The starting design is a 65-residue helical minibinder, modelled against a JAB domain-containing protein from Paenibacillus.

Target: MIIMSSIARITPDALEAMLRSCLASPLEECCGIAACRLDDPLRIVTAVLPVPNGHADSGTRYAFGPEQWVALFYRLRREGLDAAGIYHSHPRTPAFPSDLDRSHPMWTRSDADEPSGIAGGLVMWIVSLMDRDRPEIAAFRPSRAGLRKLVLAEVRV

Starting binder: MINLIYMFRYLAEESHSYNALKAIEGAVEELLKEVSPDDKKNRRMLKKLRKKVRKKIKEAKKKMQ

Here is the predicted structure of the unmutated complex.
């Protein structure tokens, strides 16, 4: 059973890796996987797997190609990891979901059997580089009312 | 498990390339091996996804011929 909560848990090392990944290309929207251990019921993000952004307009949106995702799936399994979330950066806007983020099918789709729409436990992490000296990080979980902001907790594992 | 099911469902809906769909099919088959027989919800979702991906592979293959 996956524990669904209003808390997004990440280790200090993974948080630093996420920031470093985004700061390496601060003018473009970066993205990747926020990973947890495969059998961790708390889904604590302990690793970050950067992914080259496949979207042609990478300055304003991100996209993962299907072959990239399949490769990431096998890498995750090889390392005993699971996808806990997807992160992306906002080079010039706050750490808040854009209209494009909110309308993305991965975050809005529902099964016919679950009217609330979102059952994945997948967390959206946003890193804002609008102020590069003081990056802002926020995490969101899908809900019936859209993306709900989570409380960020740095945890040691 | 459920996070990856939603991810591959999204990828399958967006993909029309034969090679991409074959890669997705392989990952779905691996997930079906991992899922517990008692996890009826995830098994049902994976089987439904596999059927969708295989149908799209057939369509993509016809266009290559």
């Amino acid at each position: 059973m996956i524990i669904m909560s209003s808390i997004a848990r990440i280790t200090p090392d993974a948080l630093e890796a996420m920031l470093r990944s985004c700061l390496a290309s601060p003018l473009e929207e970066c993205c990747g996987i926020a990973a947890c251990r495969l059998d961790d019921p708390l889904r604590i993000v302990t690793a970050v797997l950067p992914v080259p952004n496949g979207h042609a307009d990478s300055g304003t949106r991100y996209a993962f190609g299907p072959e990239q995702w399949v490769a990431l799936f096998y890498r995750l399994r090889r390392e005993g990891l699971d996808a806990a979330g997807i992160y992306h950066s906002h080079p010039r806007t706050p750490a808040f979901p854009s209209d494009l983020d909110r309308s993305h099918p991965m975050w809005t789709r529902s099964d016919a059997d679950e009217p609330s729409g979102i059952a994945g436990g997948l967390v959206m992490w946003i890193v804002s580089l609008m102020d590069r000296d003081r990056p802002e990080i926020a995490a969101f979980r899908p809900s019936r009312a859209g993306l709900r902001k989570l409380v960020l907790a740095e945890v040691r594992v | 498990m459920i996070n990856l099911i939603y991810m591959f469902r999204y990828l399958a809906e967006e993909s029309h390339s034969y090679n991409a769909l074959k890669a997705i099919e392989g990952a779905v088959e691996e997930l079906l091996k991992e899922v517990s027989p008692d996890d009826k919800k995830n098994r049902r979702m994976l089987k439904k996804l596999r059927k969708k991906v295989r149908k799209k592979i057939k369509e993509a293959k016809k266009k290559m011929q």

The binder's first helix lies against the target's Trp69, Phe73 and the loop around Pro105. Its second follows the target helix from Pro66 to Arg77, and its third offers a salt bridge to Glu114. All structures and binding effects here are computed predictions, with no experimental measurement behind them.

Each trial modifies the baseline, the best design so far. Replaced residues belong to the binder, and their contact partners to the target.

Q: Ala20, in the second helix, rests against Pro66. What does Ala20Leu do?

A: The predicted effect is negative. The model finds no reliable placement for the binder, perhaps because leucine needs more room than this spot offers.

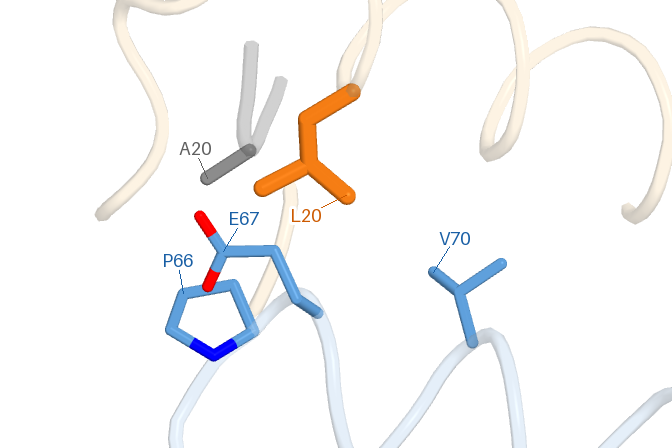
Ala20Leu near Pro66, Glu67 and Val70, with the old side chain gray, the new one orange and target residues blue. The close-ups each come from a single predicted structure, whose polar contacts are dashed; the text counts only contacts that most of the models share.

Q: Further along that helix, Ala27 touches Val70 and Phe73. How does Ala27Val fare?

A: It is predicted to improve binding greatly and becomes the baseline. Valine keeps both partners and reaches Tyr74, while the binder's Met7 gains Met106 and its Phe8 gains Trp69. The extra methyl groups probably fill a hydrophobic gap.

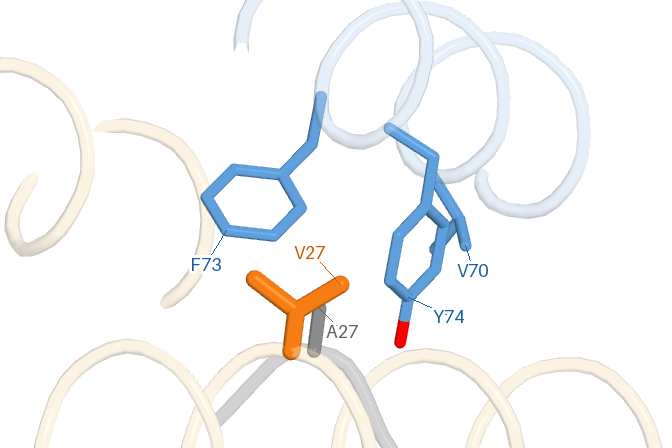
Ala27Val with Val70, Phe73 and Tyr74.

Q: Tyr6, in the first helix, contacts Glu114, Ala119 and Gly120, and Leu31, in the second, contacts Phe73. What follows from Tyr6Lys/Leu31Ile?

A: The pair outperforms in silico and is carried forward. Lys6 forms a salt bridge with Glu114, touches Met106 and hydrogen-bonds to the backbone of Pro105 and Thr108. Ile31 stays on Phe73. The binder shifts, bringing its Met1 onto Phe73, Leu76 and Arg77. Lysine seems well matched to this acidic, polar site, but neither replacement can be credited alone.

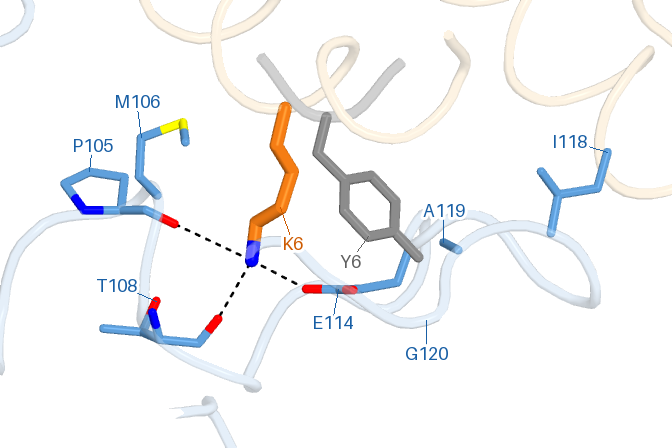
Tyr6Lys amid Pro105, Met106, Thr108 and Glu114.

Q: With Lys6 holding Glu114 and the loop backbone, and Ala20 against Pro66, what comes of Lys6Phe/Ala20Lys?

A: The calculation disfavors it. Phe6 touches Glu114 but can make neither the salt bridge nor the hydrogen bonds, while Lys20 contacts Pro66 and Glu67. Either lost polar bonds or added bulk could be responsible.

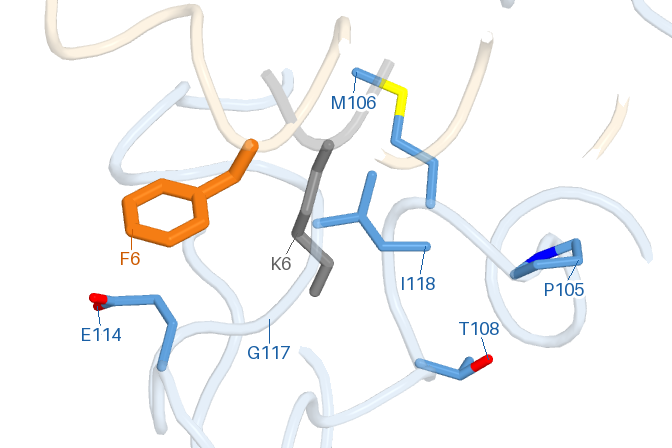
Lys6Phe near Pro105, Thr108 and Glu114.

Q: Ile2, at the start of the first helix, lies against Pro115 and Ile118, and Lys6 pairs with Glu114. What about Ile2Glu/Lys6Phe?

A: This is predicted to be very damaging. Glu2 has no lasting partner, Phe6 only rests against Glu114 and Gly120, and the binder moves. Losing nonpolar and polar attachments together probably loosens this end of the helix.

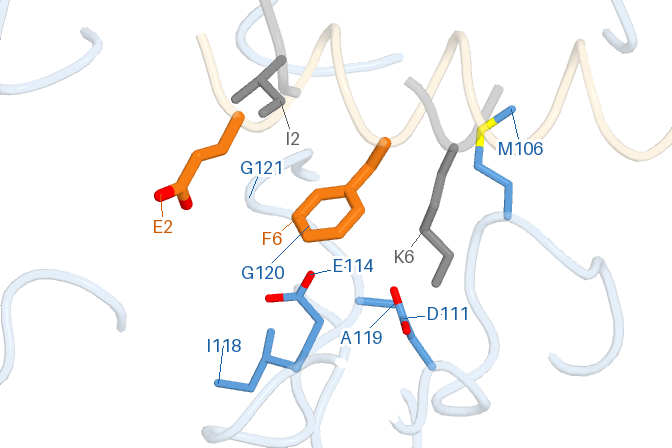
Ile2Glu/Lys6Phe near Glu114, Ile118 and Gly120.

Q: Ser17, in a loop, just grazes Glu67, and Ile31 meets Phe73. How does Ser17Trp/Ile31Val compare?

A: It underperforms badly in silico. No trustworthy pose emerges, so contacts cannot explain the result. Tryptophan might crowd the loop, or valine might cover Phe73 less well.

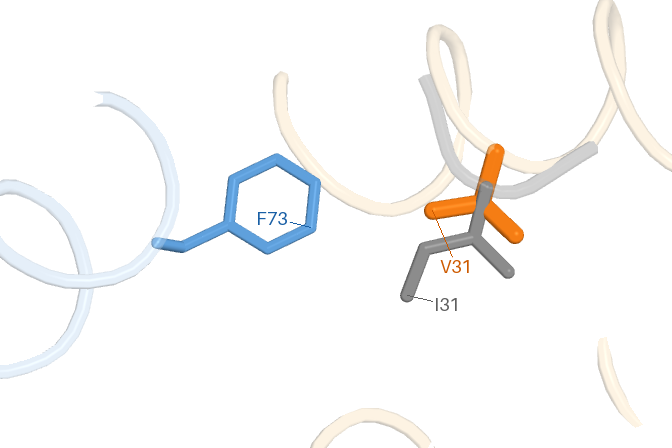
Ile31Val beside Phe73, with the variant superimposed on the baseline's pose.

Q: Met7, in the first helix, nestles among Trp69, Ile86 and Met106, while Ile2 covers Pro115 and Ile118. What does Ile2Glu/Met7Ile bring?

A: It is predicted to impair binding. In a shifted pose, Ile7 trades Ile86 for Leu122, and Glu2 sits near the similarly charged Glu114. Repulsion may contribute, though this pair alone cannot separate the effects.

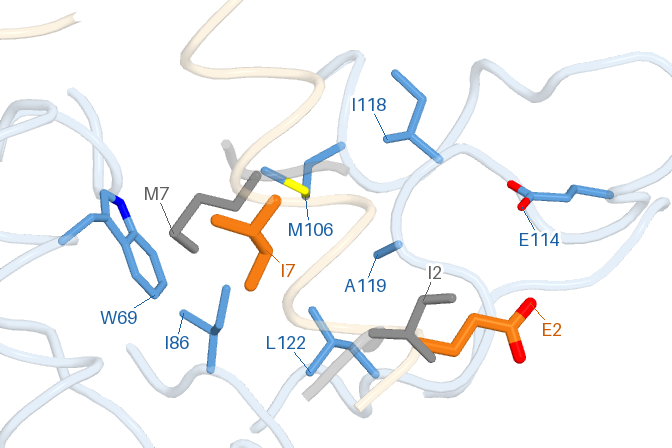
Ile2Glu/Met7Ile with Trp69, Ile86, Met106, Glu114 and Leu122.

Q: Tyr10, in the first helix, touches Tyr62, His104 and Pro105. What happens when Tyr10Phe removes its hydroxyl?

A: The predicted effect is negative. Phe10 contacts Pro105 and Met106 but leaves Tyr62 and His104, and the binder's Lys6 loses its hydrogen bond to Pro105. The hydroxyl may help position the ring, although it makes no evident hydrogen bond in the baseline.

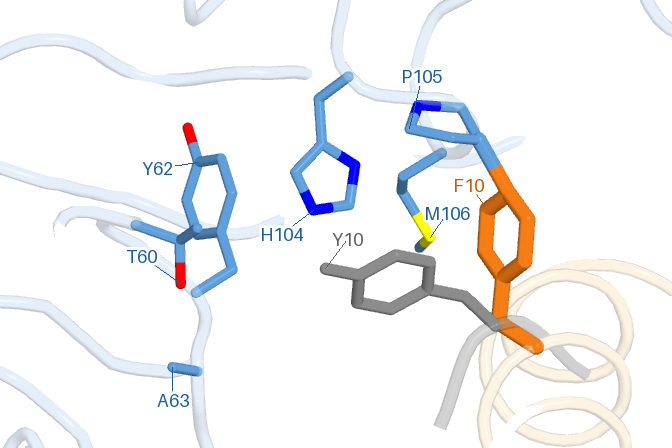
Tyr10Phe near Tyr62, His104, Pro105 and Met106.

Q: Lys6 and Tyr10 both contact the loop around Pro105. What is the effect of Lys6Phe/Tyr10Phe?

A: The combination is disfavored by the calculation. Phe6 gives up lysine's polar bonds and touches Ile118, while Phe10 keeps His104 and Pro105 but again loses Tyr62. This region appears to want polar groups as well as nonpolar surface.

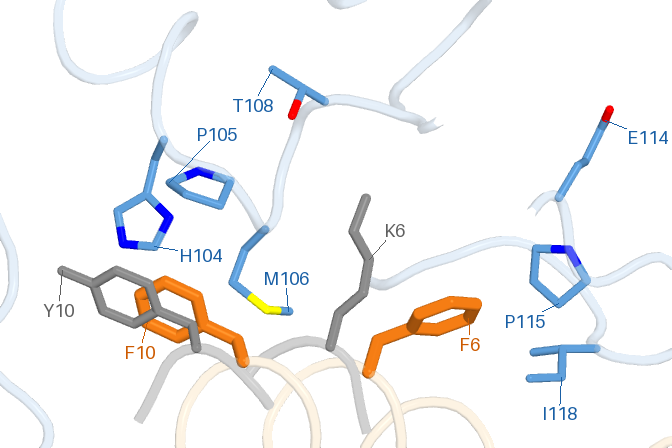
Lys6Phe/Tyr10Phe with His104, Pro105, Glu114 and Ile118.

Q: Leu4, early in the first helix, sits against Ala83. How does Leu4Asp fare?

A: It is predicted to impair binding severely. Asp4 gains a salt bridge with Arg77 but lies near the negative Asp82, and the binder's Met1 leaves Phe73, Leu76 and Arg77. One salt bridge apparently cannot repay that repulsion and the lost hydrophobic contact.

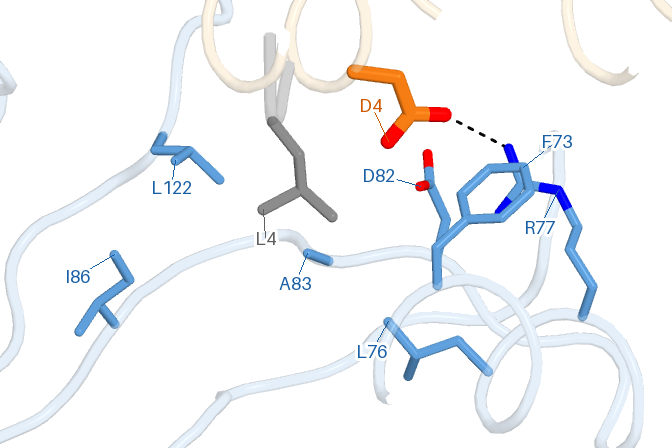
Leu4Asp among Phe73, Arg77, Asp82 and Ala83.

Q: What does Ile2Glu do alone, replacing the side chain that covers Pro115 and Ile118?

A: The predicted effect is strongly negative. Glu2 finds no stable contact, the pose changes and the binder's Met1 is displaced. Glutamate probably suits this nonpolar patch poorly. This replacement could account for the large drop with Lys6Phe, while the milder drop with Met7Ile hints at some compensation there.

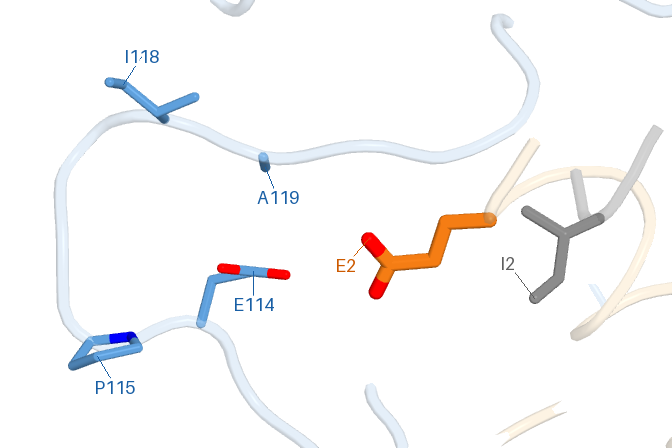
Ile2Glu near Glu114, Pro115 and Ile118.

Q: And Ala20Lys by itself, where alanine meets Pro66?

A: It underperforms in silico. Lys20 keeps Pro66 and forms a salt bridge with Glu67, yet the binder shifts and its Met1 loses hold. Together with the leucine result, this suggests that small size matters more here than charge pairing.

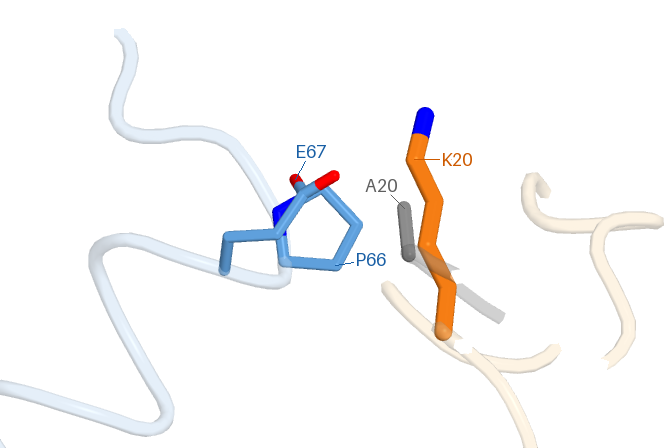
Ala20Lys with Pro66 and Glu67.

Q: Leu11, in the first helix, fits against Pro66 and Trp69. What follows from Leu11Tyr?

A: It is predicted to be highly damaging. Tyr11 retains both partners and adds hydrogen bonds to Trp69 and the Phe64 backbone, but the binder's Ile2 and Ile5 come away from Pro115. The larger ring may pry the helix's beginning off the target.

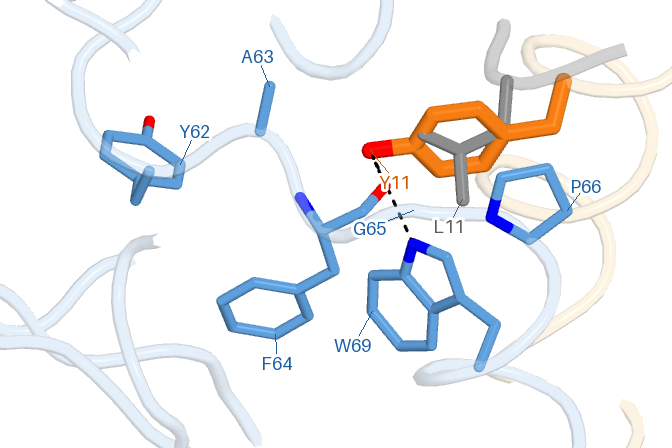
Leu11Tyr with Phe64, Pro66 and Trp69.

Q: Ser17 only brushes Glu67 from its loop. What does Ser17Gly change?

A: The calculation disfavors it. Gly17 has no steady partner, and the binder settles differently, with its Met1 dislodged. So faint an original contact explains little, though glycine may make the loop too flexible.

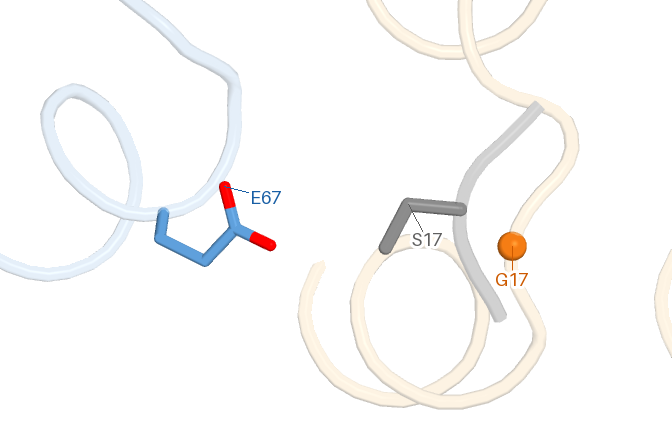
Ser17Gly beside Glu67.

Q: Ile2 leans on Pro115 and Ile118, and Leu4 on Ala83. How does Ile2Met/Leu4Tyr compare?

A: The pair is predicted to impair binding. Tyr4 reaches Phe73 and hydrogen-bonds to Asp82 and the Ala83 backbone, but Met2 keeps no regular contact and the binder's Met1 is displaced as the pose moves. The new bonds seemingly fail to offset those losses, and neither replacement is isolated.

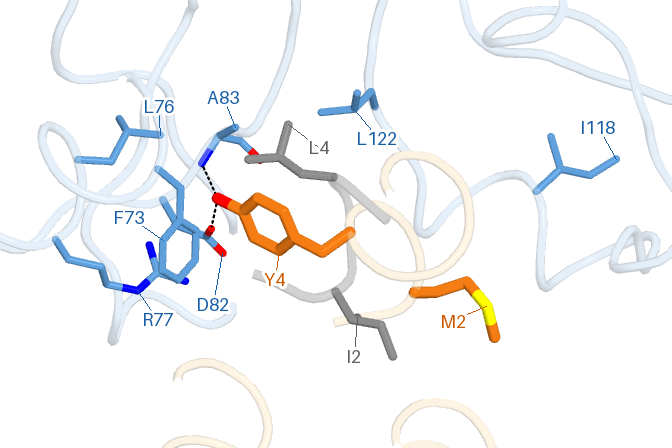
Ile2Met/Leu4Tyr with Phe73, Asp82, Ala83 and Ile118.

Q: Glu30, in the second helix, touches Phe73 and Tyr74 and pairs with Arg77, while Ile2 meets Pro115 and Ile118. What comes of Ile2Val/Glu30Thr?

A: It underperforms in silico. Val2 makes no persistent contact, and Thr30 keeps only Phe73, losing the salt bridge. Both shorter side chains may lack the necessary reach, and their separate costs are unknown.

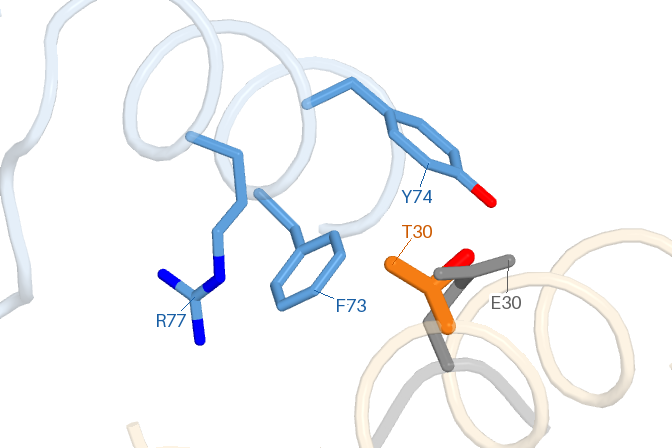
Glu30Thr with Phe73, Tyr74 and Arg77.

The best design overall carries Tyr6Lys/Ala27Val/Leu31Ile. It greatly outperforms the start in silico, and its interface is modelled with confidence.

Final binder: MINLIKMFRYLAEESHSYNALKAIEGVVEEILKEVSPDDKKNRRMLKKLRKKVRKKIKEAKKKMQ

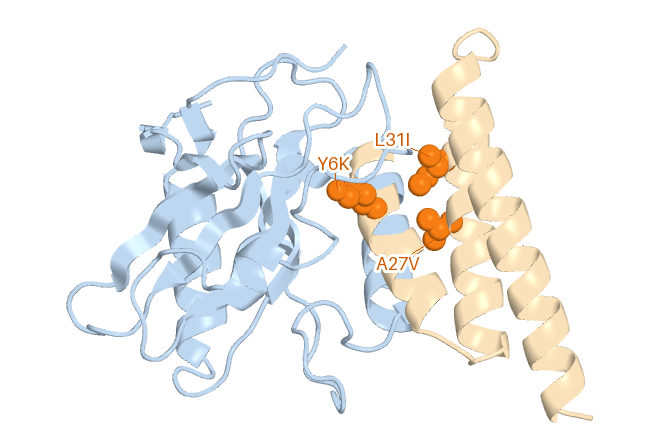
The final complex, with the target pale blue, the binder pale orange and side chains that differ from the start as orange spheres.

For this target, the predictions favor hydrophobic coverage of Pro66, Trp69, Val70 and Phe73, supplied by the binder's Met7, Phe8, Leu11, Val27 and Ile31. Size appears important: valine over alanine at 27, leucine over tyrosine at 11, and alanine over leucine or lysine at 20. Near the binder's N-terminus, they favor Ile2 against Pro115 and Ile118, Leu4 against Ala83, and a pose that keeps Met1 on Phe73, Leu76 and Arg77.

Around that core, the preferred design has Lys6 facing Glu114 and the loop backbone, Glu30 facing Arg77, Tyr10 beside His104 and Ser17 in its own loop. The evidence for positions 6, 7, 30 and 31 comes only from paired replacements. The predictions argue against acidic side chains at 2 and 4, extra bulk at 11 and 20, and new salt bridges or hydrogen bonds that come at the expense of the existing fit.